Point mutations in a minibinder against phosphoglycolate phosphatase

The target was phosphoglycolate phosphatase from Selenomonadaceae.

Target sequence: MNYKGVIFDLDGTLVNSLIDLANSVNTVLTEYNLPTHDIESYKYRVGNGIKKLMERSLPQDKQYLLDEALAKFKQVYAKHNLDHTAPYEDILTLLKTLQQQNIKLGICTNKHDEAAKNIVKLLFGEGIFSEIIGDKAGLKRKPDPGKVLMIAQNWQLKPQEIAYLGDSDVDMQTAKNADMLAVGVLWGFRPDDELKQNGADILIDKPLDLLTQVSFAK

Starting minibinder sequence: SKDEEIKSLISAMNDVLLNKPGEEEKVKQLILDAIAEAYLEVQEGISKGESKEKIEAKKKHMKNLEKLLIKFNKKVILKKKIKEEKQ

A model of the two together, with the target as the first chain:
Amino acid sequence: MNYKGVIFDLDGTLVNSLIDLANSVNTVLTEYNLPTHDIESYKYRVGNGIKKLMERSLPQDKQYLLDEALAKFKQVYAKHNLDHTAPYEDILTLLKTLQQQNIKLGICTNKHDEAAKNIVKLLFGEGIFSEIIGDKAGLKRKPDPGKVLMIAQNWQLKPQEIAYLGDSDVDMQTAKNADMLAVGVLWGFRPDDELKQNGADILIDKPLDLLTQVSFAK
Amino acid sequence: SKDEEIKSLISAMNDVLLNKPGEEEKVKQLILDAIAEAYLEVQEGISKGESKEKIEAKKKHMKNLEKLLIKFNKKVILKKKIKEEKQ
């Protein structure tokens, strides 16, 4: 199959945002005098939106704080979301190479839509991604395929012409639900067995492996 | 030369940061174009059977261009944060 488009997750796929997300949640937990967590444990809390991230980070008996803690998290993260966040190695090369081959590039993320667009503009510039869809009112979060199917429609491409790259179970489920090629990336947050169990068609170790493991149309 | 390319890009980055607000996107695109060209040179070297040392030098240049863009982006982000704090 010769692919014509690629859709990417943002956190854990294009950008390493783990430290900034973890530090922001831990700041909120510290303000409430609650236990914080090791940064690496946040690999398993991220991916289903910031409400779920905060829910997974609060103690079971403190879930009544969720809405207040989430509001505080938004304030903290807005100030610190780019302290450490940067593209993974070779991502910039991958993106520009695909763009020069006239492959359509898009982003689908459970991160808040305005924040995602701002991060993408600052880290990748304008013009590389023709579609960026984050979390916003009226659209269901991944693994619902609606956002990626909207991207396919806007590109006038069949889902079968699109590769979807992600680092978590929710990404693999999204790709399968949309009938897109599920490409699990191993440099991100979740392990290979989780990606396989959730329907990964291909696993790649390095961003540039995409160019050798997937056939792209001219 | 590759050293001259890097120096030229650094000069353009500094000029935009100091003297030409609003032209950051143009510099980002110049660096991105250089990255894509560097990748093609790596692929050509492999196809021509160049030595491992020559291919690794080309890969290093490609990675240095990526680092340059990341560094530029950090400076643009810092400049925006300072401006927002003054308002």

All structures and binding effects described here were predicted by computation, and none was measured experimentally.

(1) The first candidate carried Lys28Arg in helix 2 of the binder, where lysine had hydrogen-bonded to the backbone of target Lys121 and Leu122. The predicted call on binding was much better, and this candidate became the template for further mutation. Arg28 instead rested against target Gly125, while binder Gln29, Leu32 and Ala36 lost contacts with target Glu126, Ile128 and Lys96, respectively. The broad guanidinium group may suit the exposed glycine loop, but the contacts alone did not explain so large a gain.

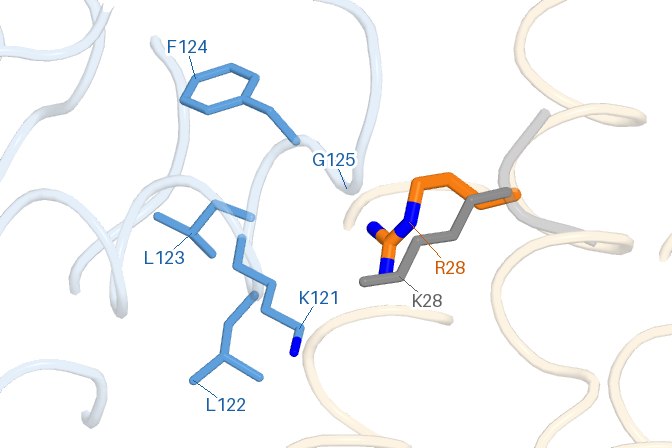
Lys28Arg and target residues Lys121 to Gly125, with the old side chain in gray, the new one in orange and the target in blue. These views use one predicted model apiece and draw its polar contacts as dashes; a bond that most other predictions lack is treated as absent in the text.

(2) Glu66Ile, in helix 3, replaced a glutamate that hydrogen-bonded to the backbone of target Asp90 and Thr93 and to the Thr93 side chain. It also lay against target Leu92 and the like-charged Asp90. The variant was predicted to bind far less avidly than the template. No reliable bound arrangement emerged, suggesting that the carboxylate's hydrogen bonds outweighed any repulsion from Asp90.

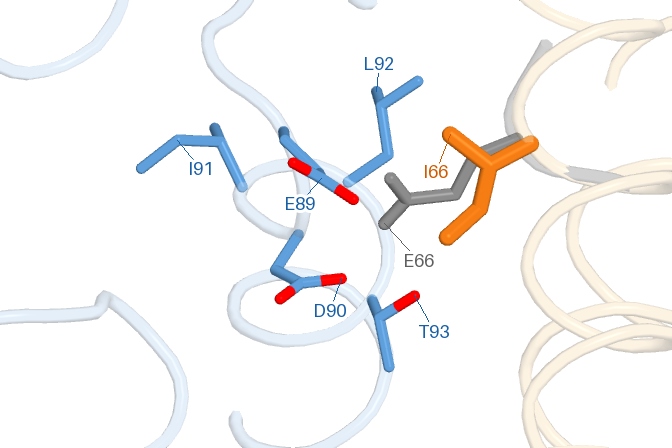
Glu66Ile superimposed on the template's pose, with target residues Glu89 to Thr93.

(3) Ile35Thr altered a helix 2 residue that sat against target Thr93. Carrying it, the binder was expected to attach less firmly. Thr35 only grazed Thr93, and binder Glu66 lost its bond to that residue's backbone, although binder Ala36 regained contact with target Lys96. The smaller, more polar side chain probably filled the space less well.

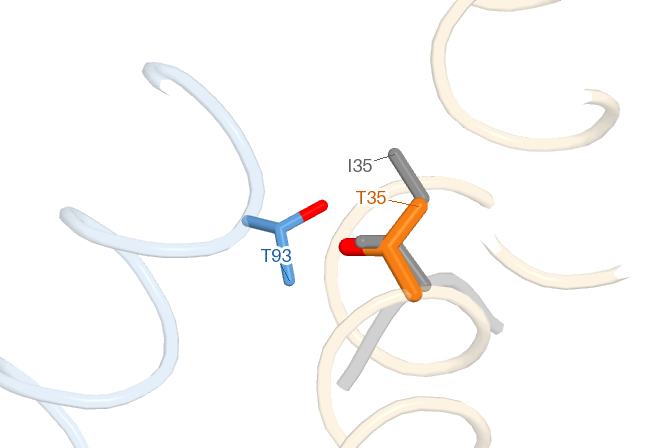
Ile35Thr beside target Thr93.

(4) Tyr39Phe removed the hydroxyl from a helix 2 ring that contacted target Thr93, Thr97, Leu208 and Leu211. The mutation was neutral for predicted binding, and the template kept tyrosine. Phe39 touched the same residues, which implied that the hydroxyl contributed little.

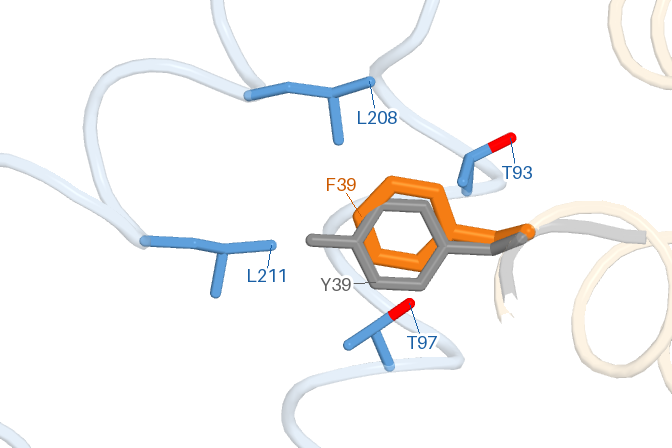
Tyr39Phe with target Thr93, Thr97, Leu208 and Leu211.

(5) Ile35Ala reduced the side chain facing target Thr93 to a methyl group. The computed verdict was worse binding. Ala35 still reached Thr93, but the surrounding contacts shifted. Binder Leu32, Ala36 and Met62 gained target Leu92, Lys96 and Leu208, respectively, while binder Tyr39 lost Thr93 and binder Glu66 lost Leu92. As with threonine, the likely cost was the loss of isoleucine's nonpolar bulk.

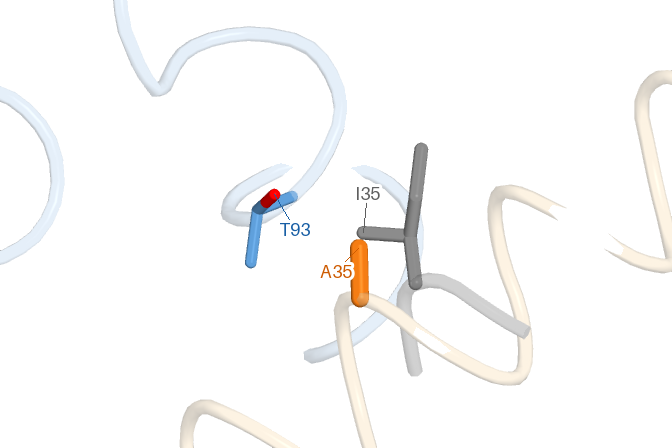
Ile35Ala beside target Thr93.

(6) Glu37Lys reversed the charge of a helix 2 residue that had no persistent contact with the target. The variant was predicted to bind more avidly and became the template, retaining Arg28. Lys37 made no lasting contact either, so direct interactions did not explain the gain. A more positive binder may have better complemented the acidic residues around the site.

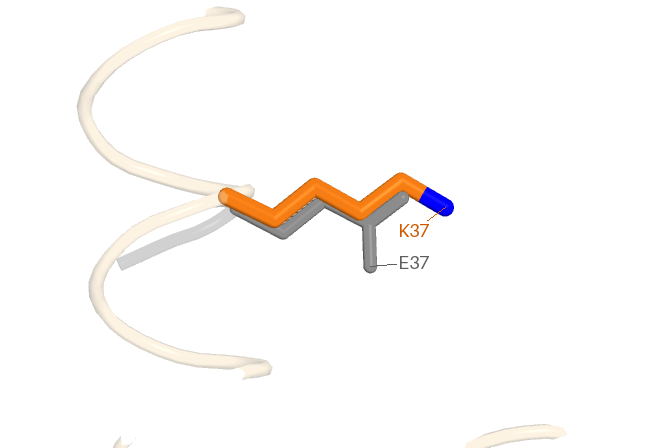
Glu37Lys, with no target residue near enough to be shown.

(7) Glu25Met replaced a helix 2 glutamate that lay against target Gly125 and Glu126 and hydrogen-bonded to the Glu126 backbone. With this mutation, the modelled binder attached far less firmly. It could not be placed on the target with confidence, possibly because methionine lacked the polar group needed to secure this loop.

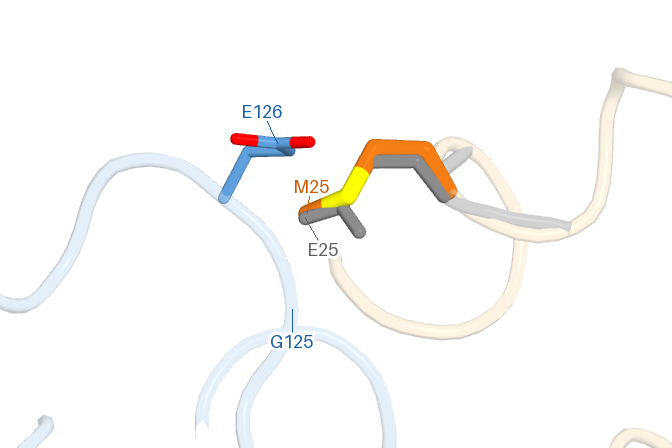
Glu25Met overlaid on the template's pose, with target Gly125 and Glu126.

(8) Met62Asn put a short amide in helix 3, where methionine had leaned on target Thr93. It amounted to an upgrade in predicted binding and joined Arg28 and Lys37 in the template. Asn62 hydrogen-bonded to Thr93. Target Leu92 gained a contact with binder Ile35, but lost its packing with binder Ile70 and a backbone hydrogen bond with binder Glu66. The threonine hydroxyl probably favored a polar partner at position 62.

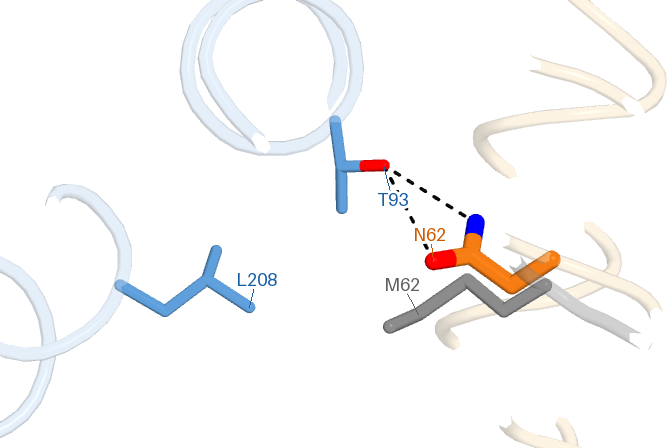
Met62Asn with target Thr93 and Leu208.

(9) Glu66Trp placed an indole where the binder's glutamate had bonded to target Asp90 and Thr93 and touched Leu92. The prediction was much worse binding. As with isoleucine, no dependable complex was obtained. Tryptophan could not reproduce the carboxylate's hydrogen bonds and may also have crowded the site.

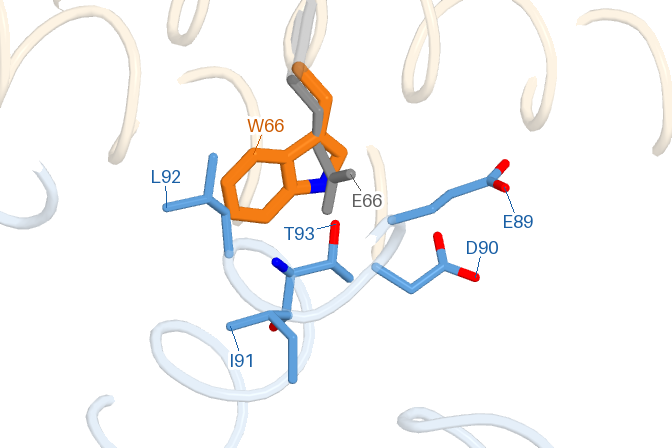
Glu66Trp superimposed on the template's pose, with target residues Glu89 to Thr93.

(10) Leu69Ala shortened a helix 3 side chain that contacted target Leu92. The candidate was expected to bind about as well as the template and was not adopted. Ala69 scarcely reached Leu92, while binder Arg28 gained a hydrogen bond to the backbone of target Leu122. Either the leucine contact mattered little or the new bond offset its loss.

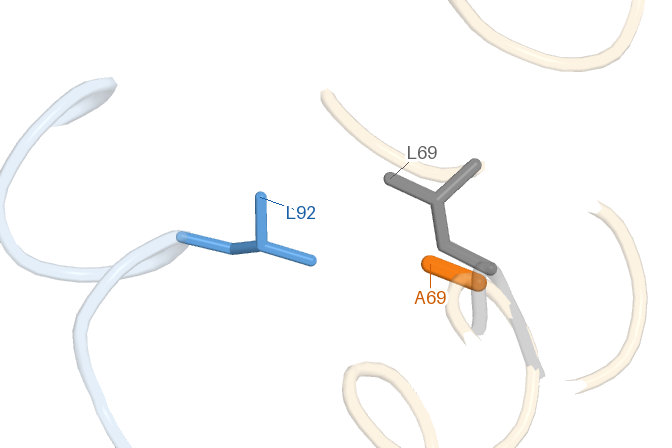
Leu69Ala beside target Leu92.

(11) Gln29Glu introduced a negative charge at a helix 2 position that had hydrogen-bonded to the backbone of target Glu126. Carrying it, the binder was predicted to attach with about equal firmness, and glutamine was retained. Glu29 formed a salt bridge with target Lys96 instead, and binder Leu32 regained target Ile128. One polar interaction appeared to substitute for the other.

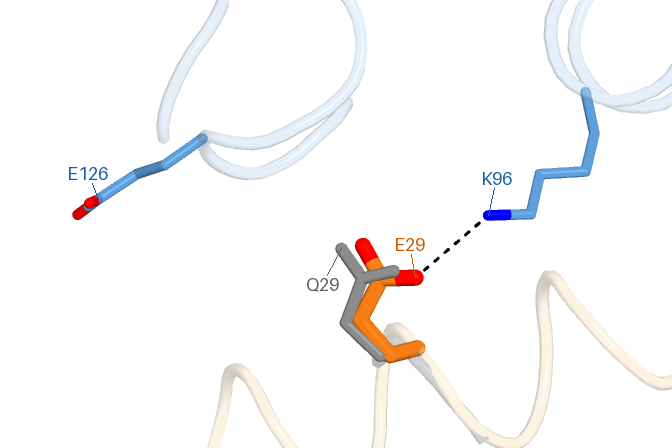
Gln29Glu with target Lys96 and Glu126.

(12) Glu25Asn substituted a shorter, uncharged residue for the glutamate that engaged target Gly125 and Glu126. This change was essentially neutral for computed binding and was not carried forward. Asn25 preserved the packing and backbone hydrogen bond with Glu126, although neither it nor binder Arg28 now rested on Gly125. Set beside the methionine result, this suggested that position 25 needed hydrogen bonding more than charge.

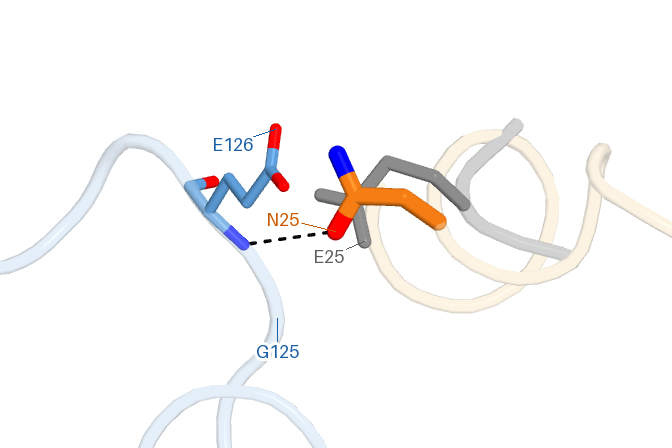
Glu25Asn with target Gly125 and Glu126.

(13) Lys63Glu reversed the charge of a helix 3 lysine that lay against target Glu89 and formed salt bridges with both Glu89 and Asp90. The modelled verdict on binding was worse. The bridges disappeared and Glu63 sat close to Glu89, so attraction to this acidic loop had probably given way to repulsion.

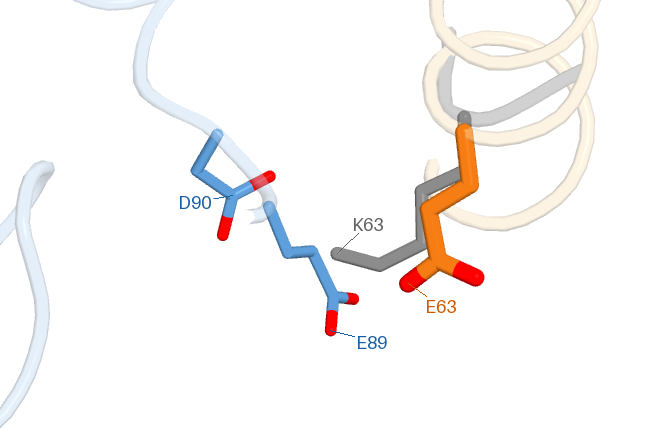
Lys63Glu with target Glu89 and Asp90.

(14) Glu66Asp removed one methylene from the side chain that engaged target Asp90, Leu92 and Thr93. The variant was predicted to bind much less avidly than the template. Asp66 kept the bond to the Thr93 side chain and stayed near the negative charge of Asp90, but lost the backbone bonds and the packing. A carboxylate alone was apparently insufficient without the reach of glutamate.

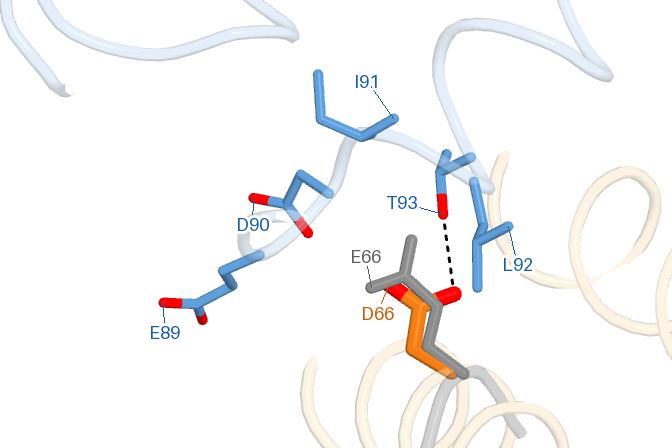
Glu66Asp with target residues Glu89 to Thr93.

(15) Tyr39Trp enlarged the binder ring that, in the current template, contacted target Thr93 and Leu208. With tryptophan, the binder was expected to hold about as firmly, and the template was unchanged. Trp39 met the same residues, suggesting that this surface accepted aromatic rings of different sizes.

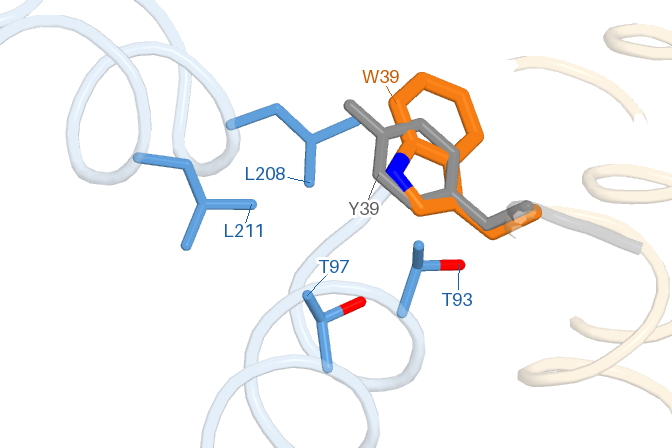
Tyr39Trp with target Thr93, Thr97, Leu208 and Leu211.

(16) Tyr39Leu exchanged the ring lying against target Thr93 and Leu208 for a branched aliphatic group. It represented a large downgrade in predicted binding. Leu39 touched target Thr93 and Thr97 but not Leu208, and binder Ala36 gained contact with target Lys96. Every aromatic residue tested here had reached Leu208, so the span and flat face of a ring were probably important.

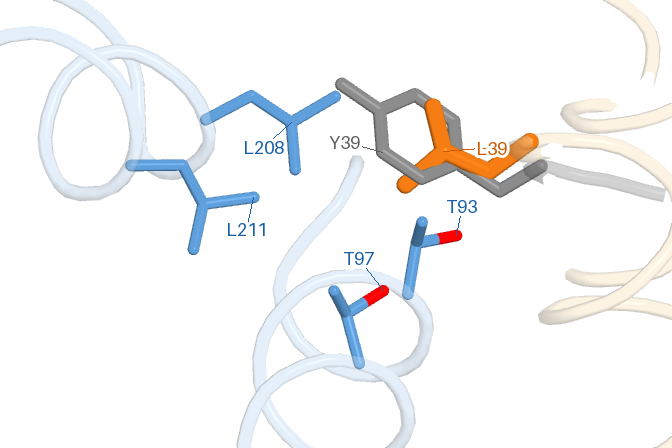
Tyr39Leu with target Thr93, Thr97, Leu208 and Leu211.

(17) Asn62Leu replaced the binder amide that hydrogen-bonded to target Thr93 with a nonpolar group of similar size. The computed call was much worse binding. Leu62 contacted Thr93 without a hydrogen bond, and binder Ile35 lost target Leu92. This agreed with the inference from methionine that the position favored a polar partner for Thr93.

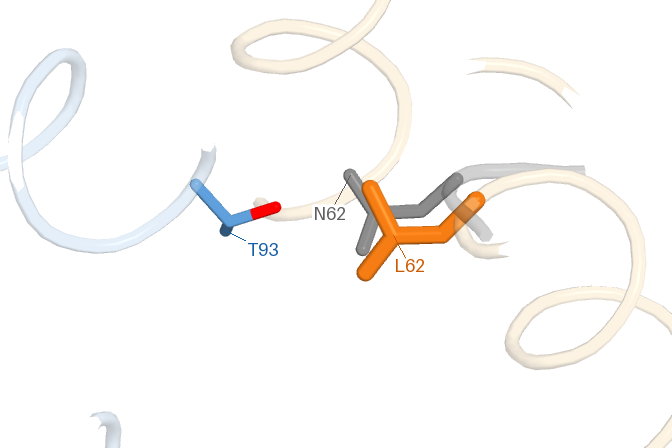
Asn62Leu beside target Thr93.

The best design overall was candidate 8, which combined Lys28Arg, Glu37Lys and Met62Asn. It was predicted to bind far better than the starting design, and its interface was modelled with confidence.

Final minibinder sequence: SKDEEIKSLISAMNDVLLNKPGEEEKVRQLILDAIAKAYLEVQEGISKGESKEKIEAKKKHNKNLEKLLIKFNKKVILKKKIKEEKQ

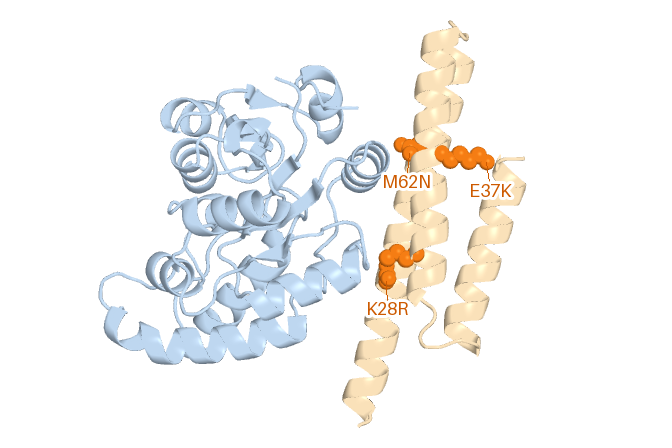
The whole final complex, with the target in pale blue, the binder in pale orange and the side chains that differ from the start as orange spheres.

Taken together, the predictions favored a binder that surrounded target Thr93 with both hydrogen bonds and nonpolar packing. On binder helix 3, they called for glutamate at position 66 to reach the target backbone, asparagine at 62 to bond with Thr93, and lysine at 63 to pair with target Glu89 and Asp90. On helix 2, they favored the bulk of isoleucine at 35 and an aromatic ring at 39 that extended to target Leu208. At the target's Gly125 and Glu126 loop, arginine was preferred to lysine at binder position 28, and a hydrogen-bonding glutamate or asparagine suited position 25. Lysine at binder position 37 helped without a steady contact, while alanine at 69 and glutamate at 29 were tolerated.

The predictions argued against nonpolar residues at binder positions 25, 62 and 66, a shorter acid at 66, a negative charge at 63, small side chains at 35 and loss of the ring at 39.